Side-chain variants of an antibody Fv against a PCI domain-containing protein

A surface that mixes hydrophobic and charged side chains poses a double problem: a binder must cover the nonpolar groups while compensating the charged ones for the water they lose. The largely helical site considered here, on a PCI domain-containing protein from Bacillales, is such a surface. All structures and binding outcomes below come from computation, not experiment.

Target sequence: METEELYQYVSSMITSSTHRPKYMSISTVKVADLLGVPLSDVENGLNELIADGRLTTTKLDQPPYKEVFMLQ

Starting Fv: VH: QVQLVQSGAEVKKPGASVKVSCKASGYNFDLDTFHWVRQAPGQGLEWMGRILITFDKKKYAPRLQDRVTMTRDTSTSTVYMELSSLRSEDTAVYYCARERIEEPPEFYWGQGTTVTVSS VL: DVVMTQSPLSLPVTLGQPASISCKSSQSLPEYIQKYLFNWFQQRPGQSPRRLIYEASNRASGVPDRFSGSGSGTDFTLKISRVEAEDVGVYYCMQRLRGSLTFGQGTRLEIK

A model of the two together, with the target as the first chain:
Amino acid sequence: METEELYQYVSSMITSSTHRPKYMSISTVKVADLLGVPLSDVENGLNELIADGRLTTTKLDQPPYKEVFMLQ
Amino acid sequence: QVQLVQSGAEVKKPGASVKVSCKASGYNFDLDTFHWVRQAPGQGLEWMGRILITFDKKKYAPRLQDRVTMTRDTSTSTVYMELSSLRSEDTAVYYCARERIEEPPEFYWGQGTTVTVSS
Amino acid sequence: DVVMTQSPLSLPVTLGQPASISCKSSQSLPEYIQKYLFNWFQQRPGQSPRRLIYEASNRASGVPDRFSGSGSGTDFTLKISRVEAEDVGVYYCMQRLRGSLTFGQGTRLEIK
């Protein structure tokens, strides 16, 4: 699986969000299953995208303080 | 109110093809995955394949991959399943099922389409 | 190929009594991945299936709390604490893997 394909899928999920600012809680296991790829590919791809500055993570400031993904 | 409405029952002869439609209403069609699952009379559920709408990515059950085609029409929020070279053992109720990537996860079934293959 | 094995295949139950259905997956995955991929479905006579349990133990929306799911590794269980007449039907476990779905054979629950 190409990291750019993962980015497009995750970007589409975040863009569809009604939150302001836009964010999405992402299950890496579900993404891997739906895309039909190993879980490690999704985990490695997300880490690469974060390291490259294309995605960022934050914790919500309200319970349950869940970690979520945003676009840069 | 999320609904999946499938096309009507069909009677076919062996060797023909059938194309079943599944129209989705409600939410973000483009982010969904649609499965097709069939059930022969008195039998269990058999997964036929799925289409990931965002990328038009298909995966078919190996037993059926030579005969099944799944397509989508995003302008009408409709998915299609076409099964060719029909045999009597293809007589079944054909279900579409929609699953969503978002939390909380959802998994909805259409009402089913009866396909009867007889000479 | 993944095989999902249910037992029993036929389950006659007295109204108001508990029921339990087992499902075993032939695929060994890390437990946290396996639980995520595991579901239970109910099909009442003449109806489409509906999901009862997702991620092994979470009840889907609108599912009564008399239904519960549990399990670890490759072994999963659906329990009904008190069977009601509306629970008659066929119950399927299902595991997803790499975009594919695999259903168990089904367990027919009947009131005796």

The prefixes H: and L: mark the antibody's heavy and light chains, and unprefixed residues belong to the target. Numbering is sequential along each chain. Each mutant is compared with the parent sequence, meaning the best design up to that point.

The first mutant combines H:leucine 31 to phenylalanine with L:tyrosine 32 to phenylalanine. H:Leu31, in CDR-H1, rests against Ser12, while L:Tyr32, in CDR-L1, grazes Leu39. The predicted binding outlook is negative, and the parent sequence stays. The mutant cannot be placed reliably on the target, so contacts cannot show whether the added bulk or the missing hydroxyl matters.

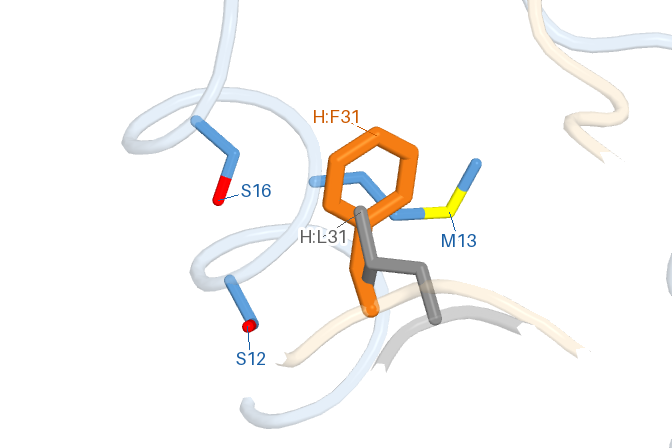
H:leucine 31 to phenylalanine is shown with the old side chain in gray, the new one in orange, and target Ser12, Met13 and Ser16 in blue. In every panel, a dashed line is a polar contact in that particular model; the description keeps to bonds found in a majority of the models.

In CDR-H3, H:glutamate 102 to leucine replaces a residue in marginal contact with Met24. The calculation flags a possible affinity loss, and the mutation is dropped. No dependable bound structure emerges to explain this, but a nearby methionine is evidently not enough to favor leucine.

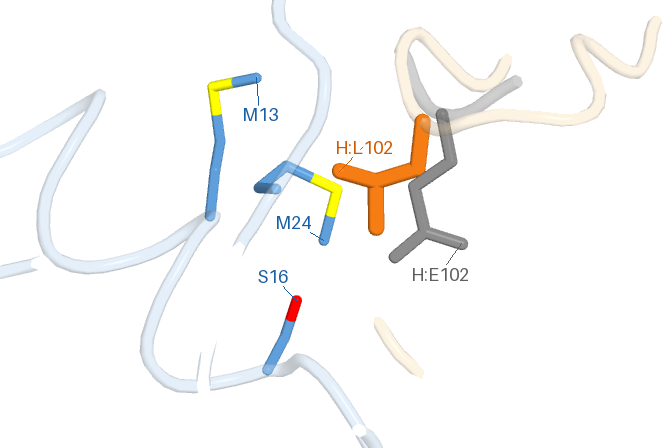
H:glutamate 102 to leucine is shown with target Met13, Ser16 and Met24.

The next mutant pairs H:threonine 54 to tryptophan, in CDR-H2, with L:glycine 99 to alanine, in CDR-L3. The threonine lies against Tyr9, and the glycine backbone hydrogen-bonds to Asp33. The pair is predicted to be an improvement, and both mutations enter the parent sequence. H:Trp54 reaches Ser12 as well as Tyr9, while L:Ala99 preserves the backbone bonds. Elsewhere, the H:Leu31 backbone gains a hydrogen bond to Tyr9, and H:Ile101 loses contact with Lys30. Broader coverage of the helix by the indole is a plausible cause, although neither mutation is tested alone.

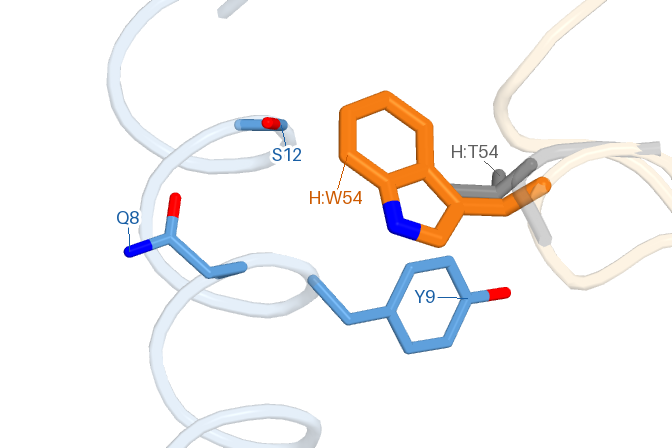
H:threonine 54 to tryptophan is shown with target Gln8, Tyr9 and Ser12.

H:arginine 100 to serine, in CDR-H3, comes together with L:leucine 37 to isoleucine, in CDR-L1. The arginine hydrogen-bonds to Lys30 through its backbone, and the leucine sits against Val29 and Asp33. Relative to the parent sequence, the pair seems to disfavor complex formation in the model and is set aside. H:Ser100 keeps the backbone bond, but L:Ile37 has no lasting contact, and the salt bridges from H:Glu99 to Lys30 and H:Glu103 to Lys66 disappear. Branching closer to the backbone may spoil the fit of isoleucine, or serine may let CDR-H3 shift.

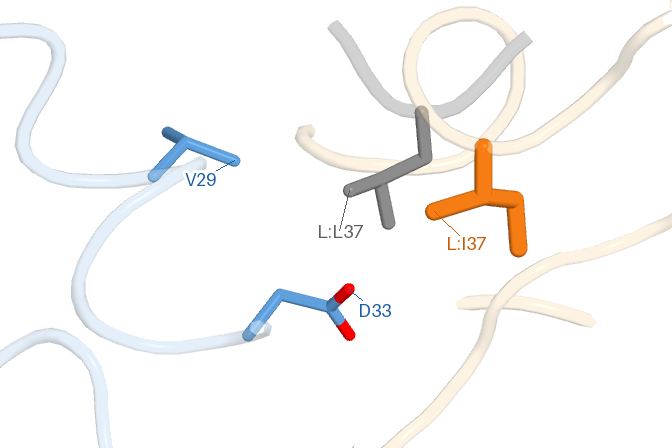
L:leucine 37 to isoleucine is shown with target Val29 and Asp33.

H:phenylalanine 55 to leucine alters a CDR-H2 residue that touches Glu5, Tyr9 and Leu35. The computed outlook for binding is negative, so phenylalanine remains. Leucine retains only the Glu5 contact, and H:Leu52 also loses touch with Leu35. The flat aromatic ring probably spans a distance that the smaller side chain cannot.

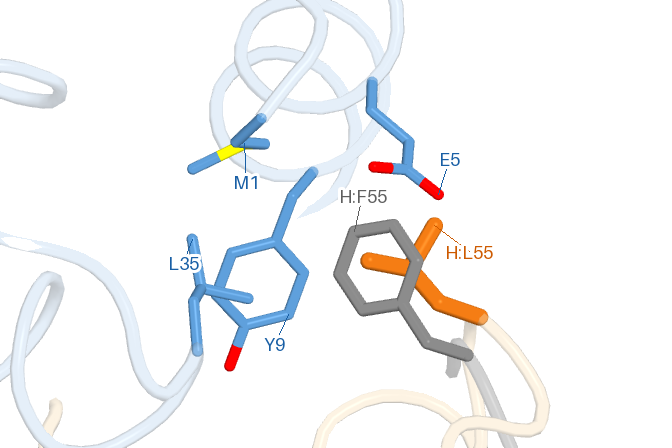
H:phenylalanine 55 to leucine is shown with target Met1, Glu5, Tyr9 and Leu35.

H:glutamate 99 to glutamine changes a CDR-H3 residue that lies against Lys30 and forms a salt bridge with it. The prediction flags a possible large loss of affinity, and the parent sequence is kept. The model settles on no trustworthy binding arrangement. Since glutamine is nearly the same size as glutamate, the missing charge is the likeliest cause.

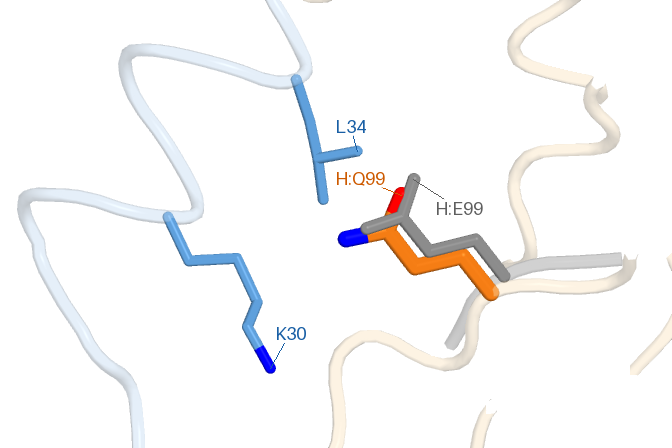
H:glutamate 99 to glutamine is shown with target Lys30 and Leu34.

In CDR-L1, L:tyrosine 36 to glutamate replaces a ring that rests on Val29. By the calculation this is likely an improvement, and it is carried forward. L:Glu36 keeps the Val29 contact, adds one with Lys30 and hydrogen-bonds to Ser27. H:Glu103 now meets Ser25 and L:Ile33 meets Val29, although H:Glu99 loses its salt bridge. Glutamate probably suits this spot because its methylenes can cover valine while its carboxylate finds a polar partner.

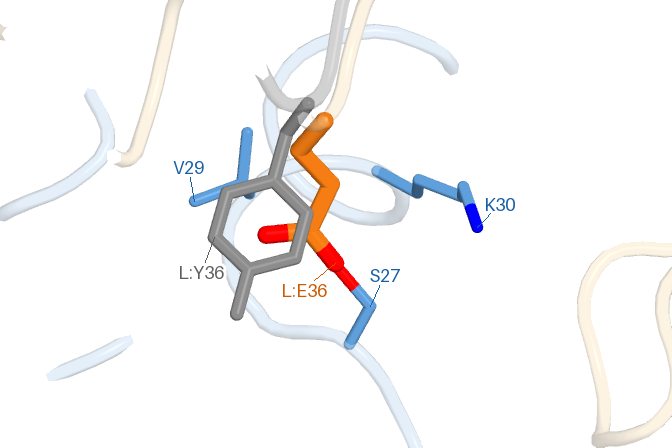
L:tyrosine 36 to glutamate is shown with target Ser27, Val29 and Lys30.

H:leucine 52 to glutamate affects a CDR-H2 residue in contact with Leu35. Compared with the parent sequence, the mutant is expected to disfavor complex formation, and it is not kept. Glutamate touches both Leu34 and Leu35, but this wider contact presumably means partly dehydrating a carboxylate beside hydrocarbon that cannot compensate it.

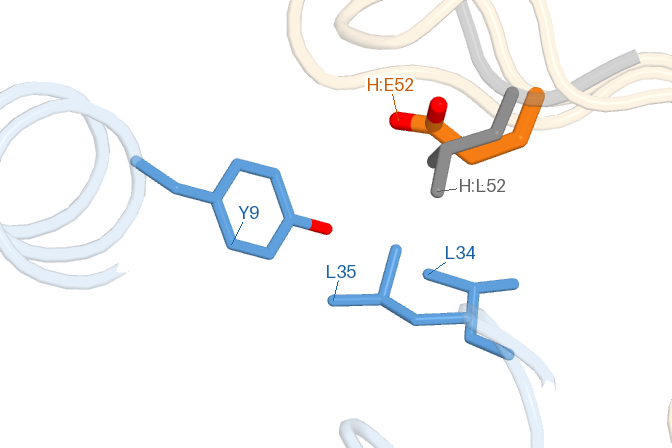
H:leucine 52 to glutamate is shown with target Tyr9, Leu34 and Leu35.

L:tyrosine 32 to isoleucine revisits a CDR-L1 residue that only skims Val29 and Leu39. The predicted binding outlook is neutral, and tyrosine stays. Isoleucine makes no persistent contact, while H:Leu52 slips from Leu35 and L:Glu36 from Lys30. The ring therefore appears to contribute little at this peripheral position.

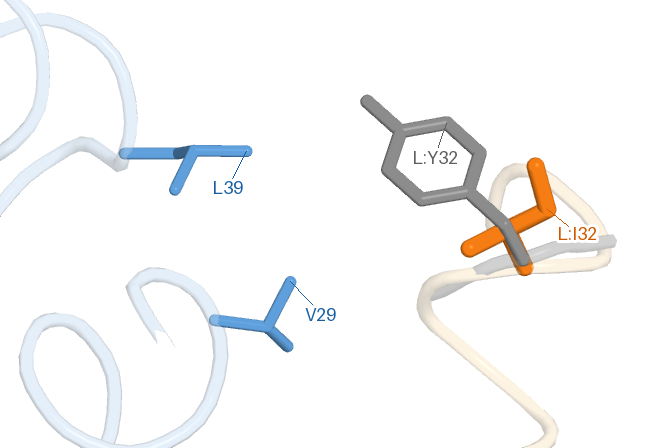
L:tyrosine 32 to isoleucine is shown with target Val29 and Leu39.

L:glutamate 36 to tryptophan replaces the CDR-L1 residue that bonds to Ser27 and touches Val29 and Lys30. The model flags a possible large drop in affinity, so glutamate is retained. Tryptophan keeps only the Lys30 contact, and other contacts lapse, including L:Leu37 with Val29 and L:Glu55 with Lys30. A bulky ring probably crowds its neighbors and cannot mimic the carboxylate, consistent with tyrosine also ranking below glutamate.

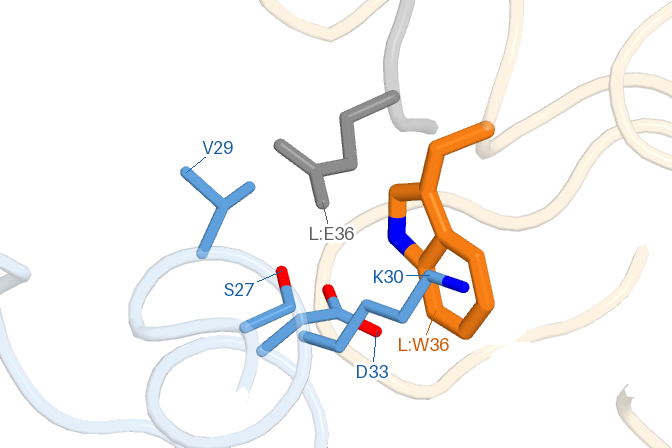
L:glutamate 36 to tryptophan is shown with target Ser27, Val29, Lys30 and Asp33.

Another mutant joins H:lysine 57 to glutamine, in CDR-H2, with L:arginine 96 to asparagine, in CDR-L3. The lysine hydrogen-bonds to the Leu35 backbone, and the arginine lies along Asp33 in a salt bridge. The pair is a predicted setback and is discarded. Both amides make only glancing contact, and H:Arg50 loses its hydrogen bond to the Leu34 backbone. Shorter, neutral side chains seem unable to replace these polar links, though the share of each mutation is unresolved.

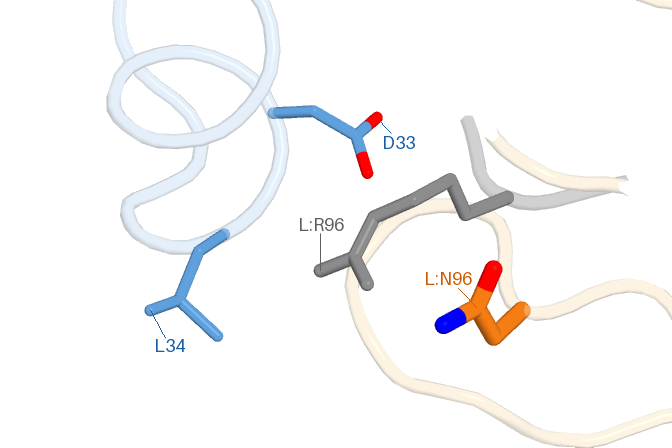
L:arginine 96 to asparagine is shown with target Asp33 and Leu34.

In CDR-L3, L:leucine 97 to tyrosine changes a residue that just brushes Asp33. Relative to the parent sequence, it seems to favor complex formation in the model, and it is adopted. Tyrosine likewise hardly touches Asp33, so local contacts do not explain the result. The effect may be indirect: H:Glu102 gains contact with Met13 and H:Glu103 forms a main-chain hydrogen bond with Ser25, although H:Leu52 leaves Leu35 and L:Glu36 leaves Lys30.

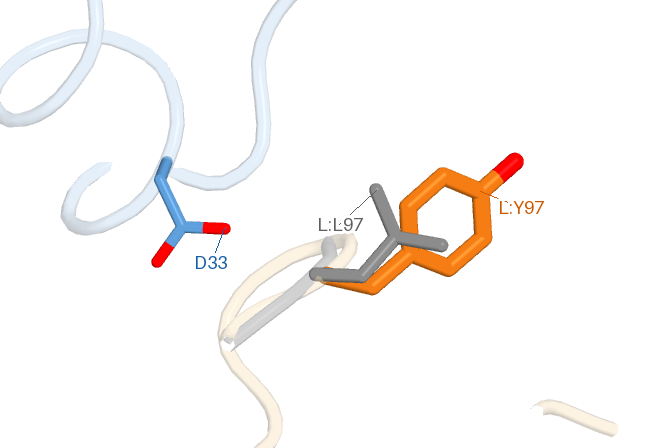
L:leucine 97 to tyrosine is shown with target Asp33.

H:glutamate 99 to tyrosine returns to a CDR-H3 residue that by now only grazes Leu34. The computed binding outlook is negative, and glutamate remains. Tyrosine settles against Leu34 and L:Glu36 gains a salt bridge to Lys30, but H:Thr33 loses Leu34, H:Trp54 loses Gln8 and H:Glu102 loses Met13. The ring may displace its neighbors. Taken with the glutamine mutant, the result also suggests that negative charge is useful here even without a persistent salt bridge.

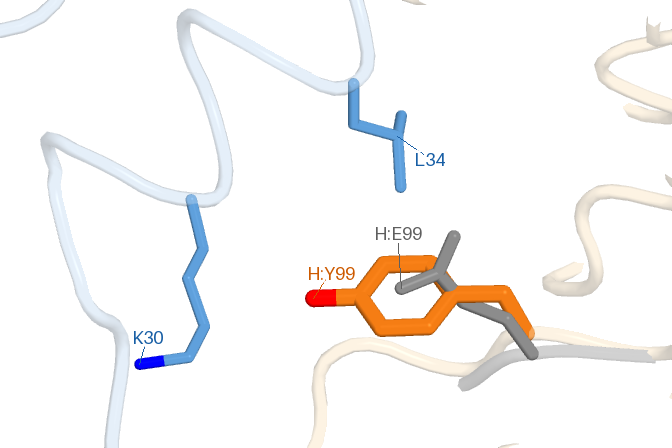
H:glutamate 99 to tyrosine is shown with target Lys30 and Leu34.

H:aspartate 30 to asparagine, in CDR-H1, accompanies H:tryptophan 54 to leucine, in CDR-H2. The aspartate has no stable target contact, whereas the tryptophan covers Gln8, Tyr9 and Ser12. The pair is predicted to be a wash, and the parent sequence stands. H:Asn30 also stays clear of the target, and H:Leu54 keeps Gln8 and Tyr9. H:Lys57 trades its Leu35 hydrogen bond for a salt bridge with Glu5. Leucine may supply enough nonpolar surface here, though compensation by the other changes cannot be excluded.

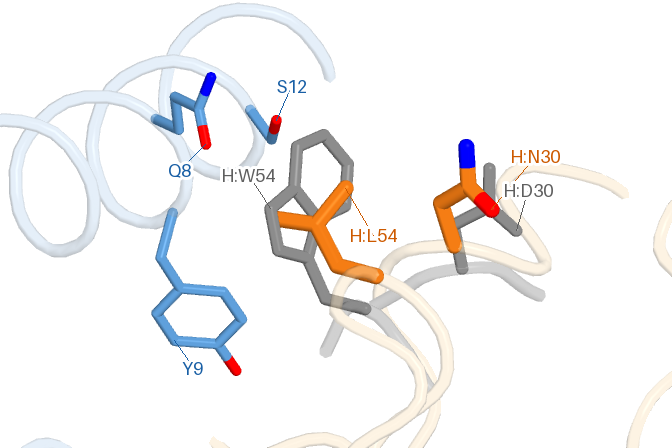
H:tryptophan 54 to leucine and H:aspartate 30 to asparagine are shown with target Gln8, Tyr9 and Ser12.

L:leucine 37 to asparagine alters the CDR-L1 residue seated against Val29 and Asp33. Relative to the parent sequence, it is predicted to disfavor complex formation strongly, and it is rejected. Asparagine keeps Asp33 but loses Val29, while H:Glu102 parts from Met13 and H:Glu103 loses its main-chain bond to Ser25. A polar amide is probably a poor partner for valine. The earlier isoleucine mutant hints that shape matters too, although it carries a second mutation.

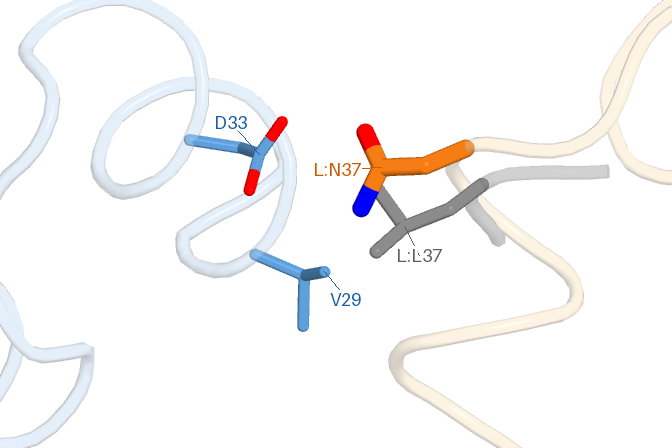
L:leucine 37 to asparagine is shown with target Val29 and Asp33.

The best design overall carries H:threonine 54 to tryptophan, L:tyrosine 36 to glutamate, L:leucine 97 to tyrosine and L:glycine 99 to alanine. Its predicted binding is far better than that of the starting Fv, and its interface is modelled with moderate confidence.

Final Fv: VH: QVQLVQSGAEVKKPGASVKVSCKASGYNFDLDTFHWVRQAPGQGLEWMGRILIWFDKKKYAPRLQDRVTMTRDTSTSTVYMELSSLRSEDTAVYYCARERIEEPPEFYWGQGTTVTVSS VL: DVVMTQSPLSLPVTLGQPASISCKSSQSLPEYIQKELFNWFQQRPGQSPRRLIYEASNRASGVPDRFSGSGSGTDFTLKISRVEAEDVGVYYCMQRYRASLTFGQGTRLEIK

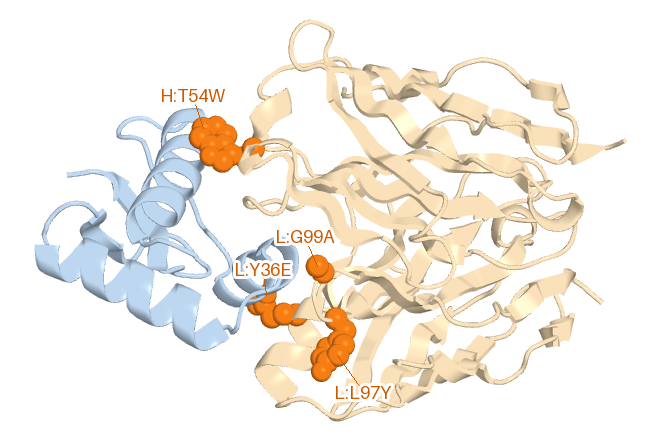
The final complex is shown with the target in pale blue, the Fv in pale orange, and side chains that differ from the start as orange spheres.

Overall, the predictions favor nonpolar cover for the target's Tyr9, Met13, Leu34 and Leu35. This comes from H:Leu31, H:Ile101, an aromatic ring at H:55 and a sizeable hydrophobic residue at H:54, where leucine may serve as well as tryptophan. Around Ser27, Val29 and Lys30, they favor leucine at L:37 and glutamate at L:36 and H:99, with L:Glu55 supplying the salt bridge to Lys30 in the final model. Asp33 is held by L:Arg96 and the CDR-L3 backbone, where tyrosine is preferred at L:97 for unclear reasons. H:Arg50 and H:Lys57 bond to the target backbone, and H:Glu103 pairs with Lys66.

The predictions argue against a carboxylate at H:52, a bulky ring at L:36, a polar amide at L:37 and leucine at H:55. They also disfavor neutral replacements for H:Glu99 or H:Glu102, and the joint removal of the basic side chains at H:57 and L:96. On this surface, matching each side chain to the local shape and polarity appears to matter more than simply adding contact.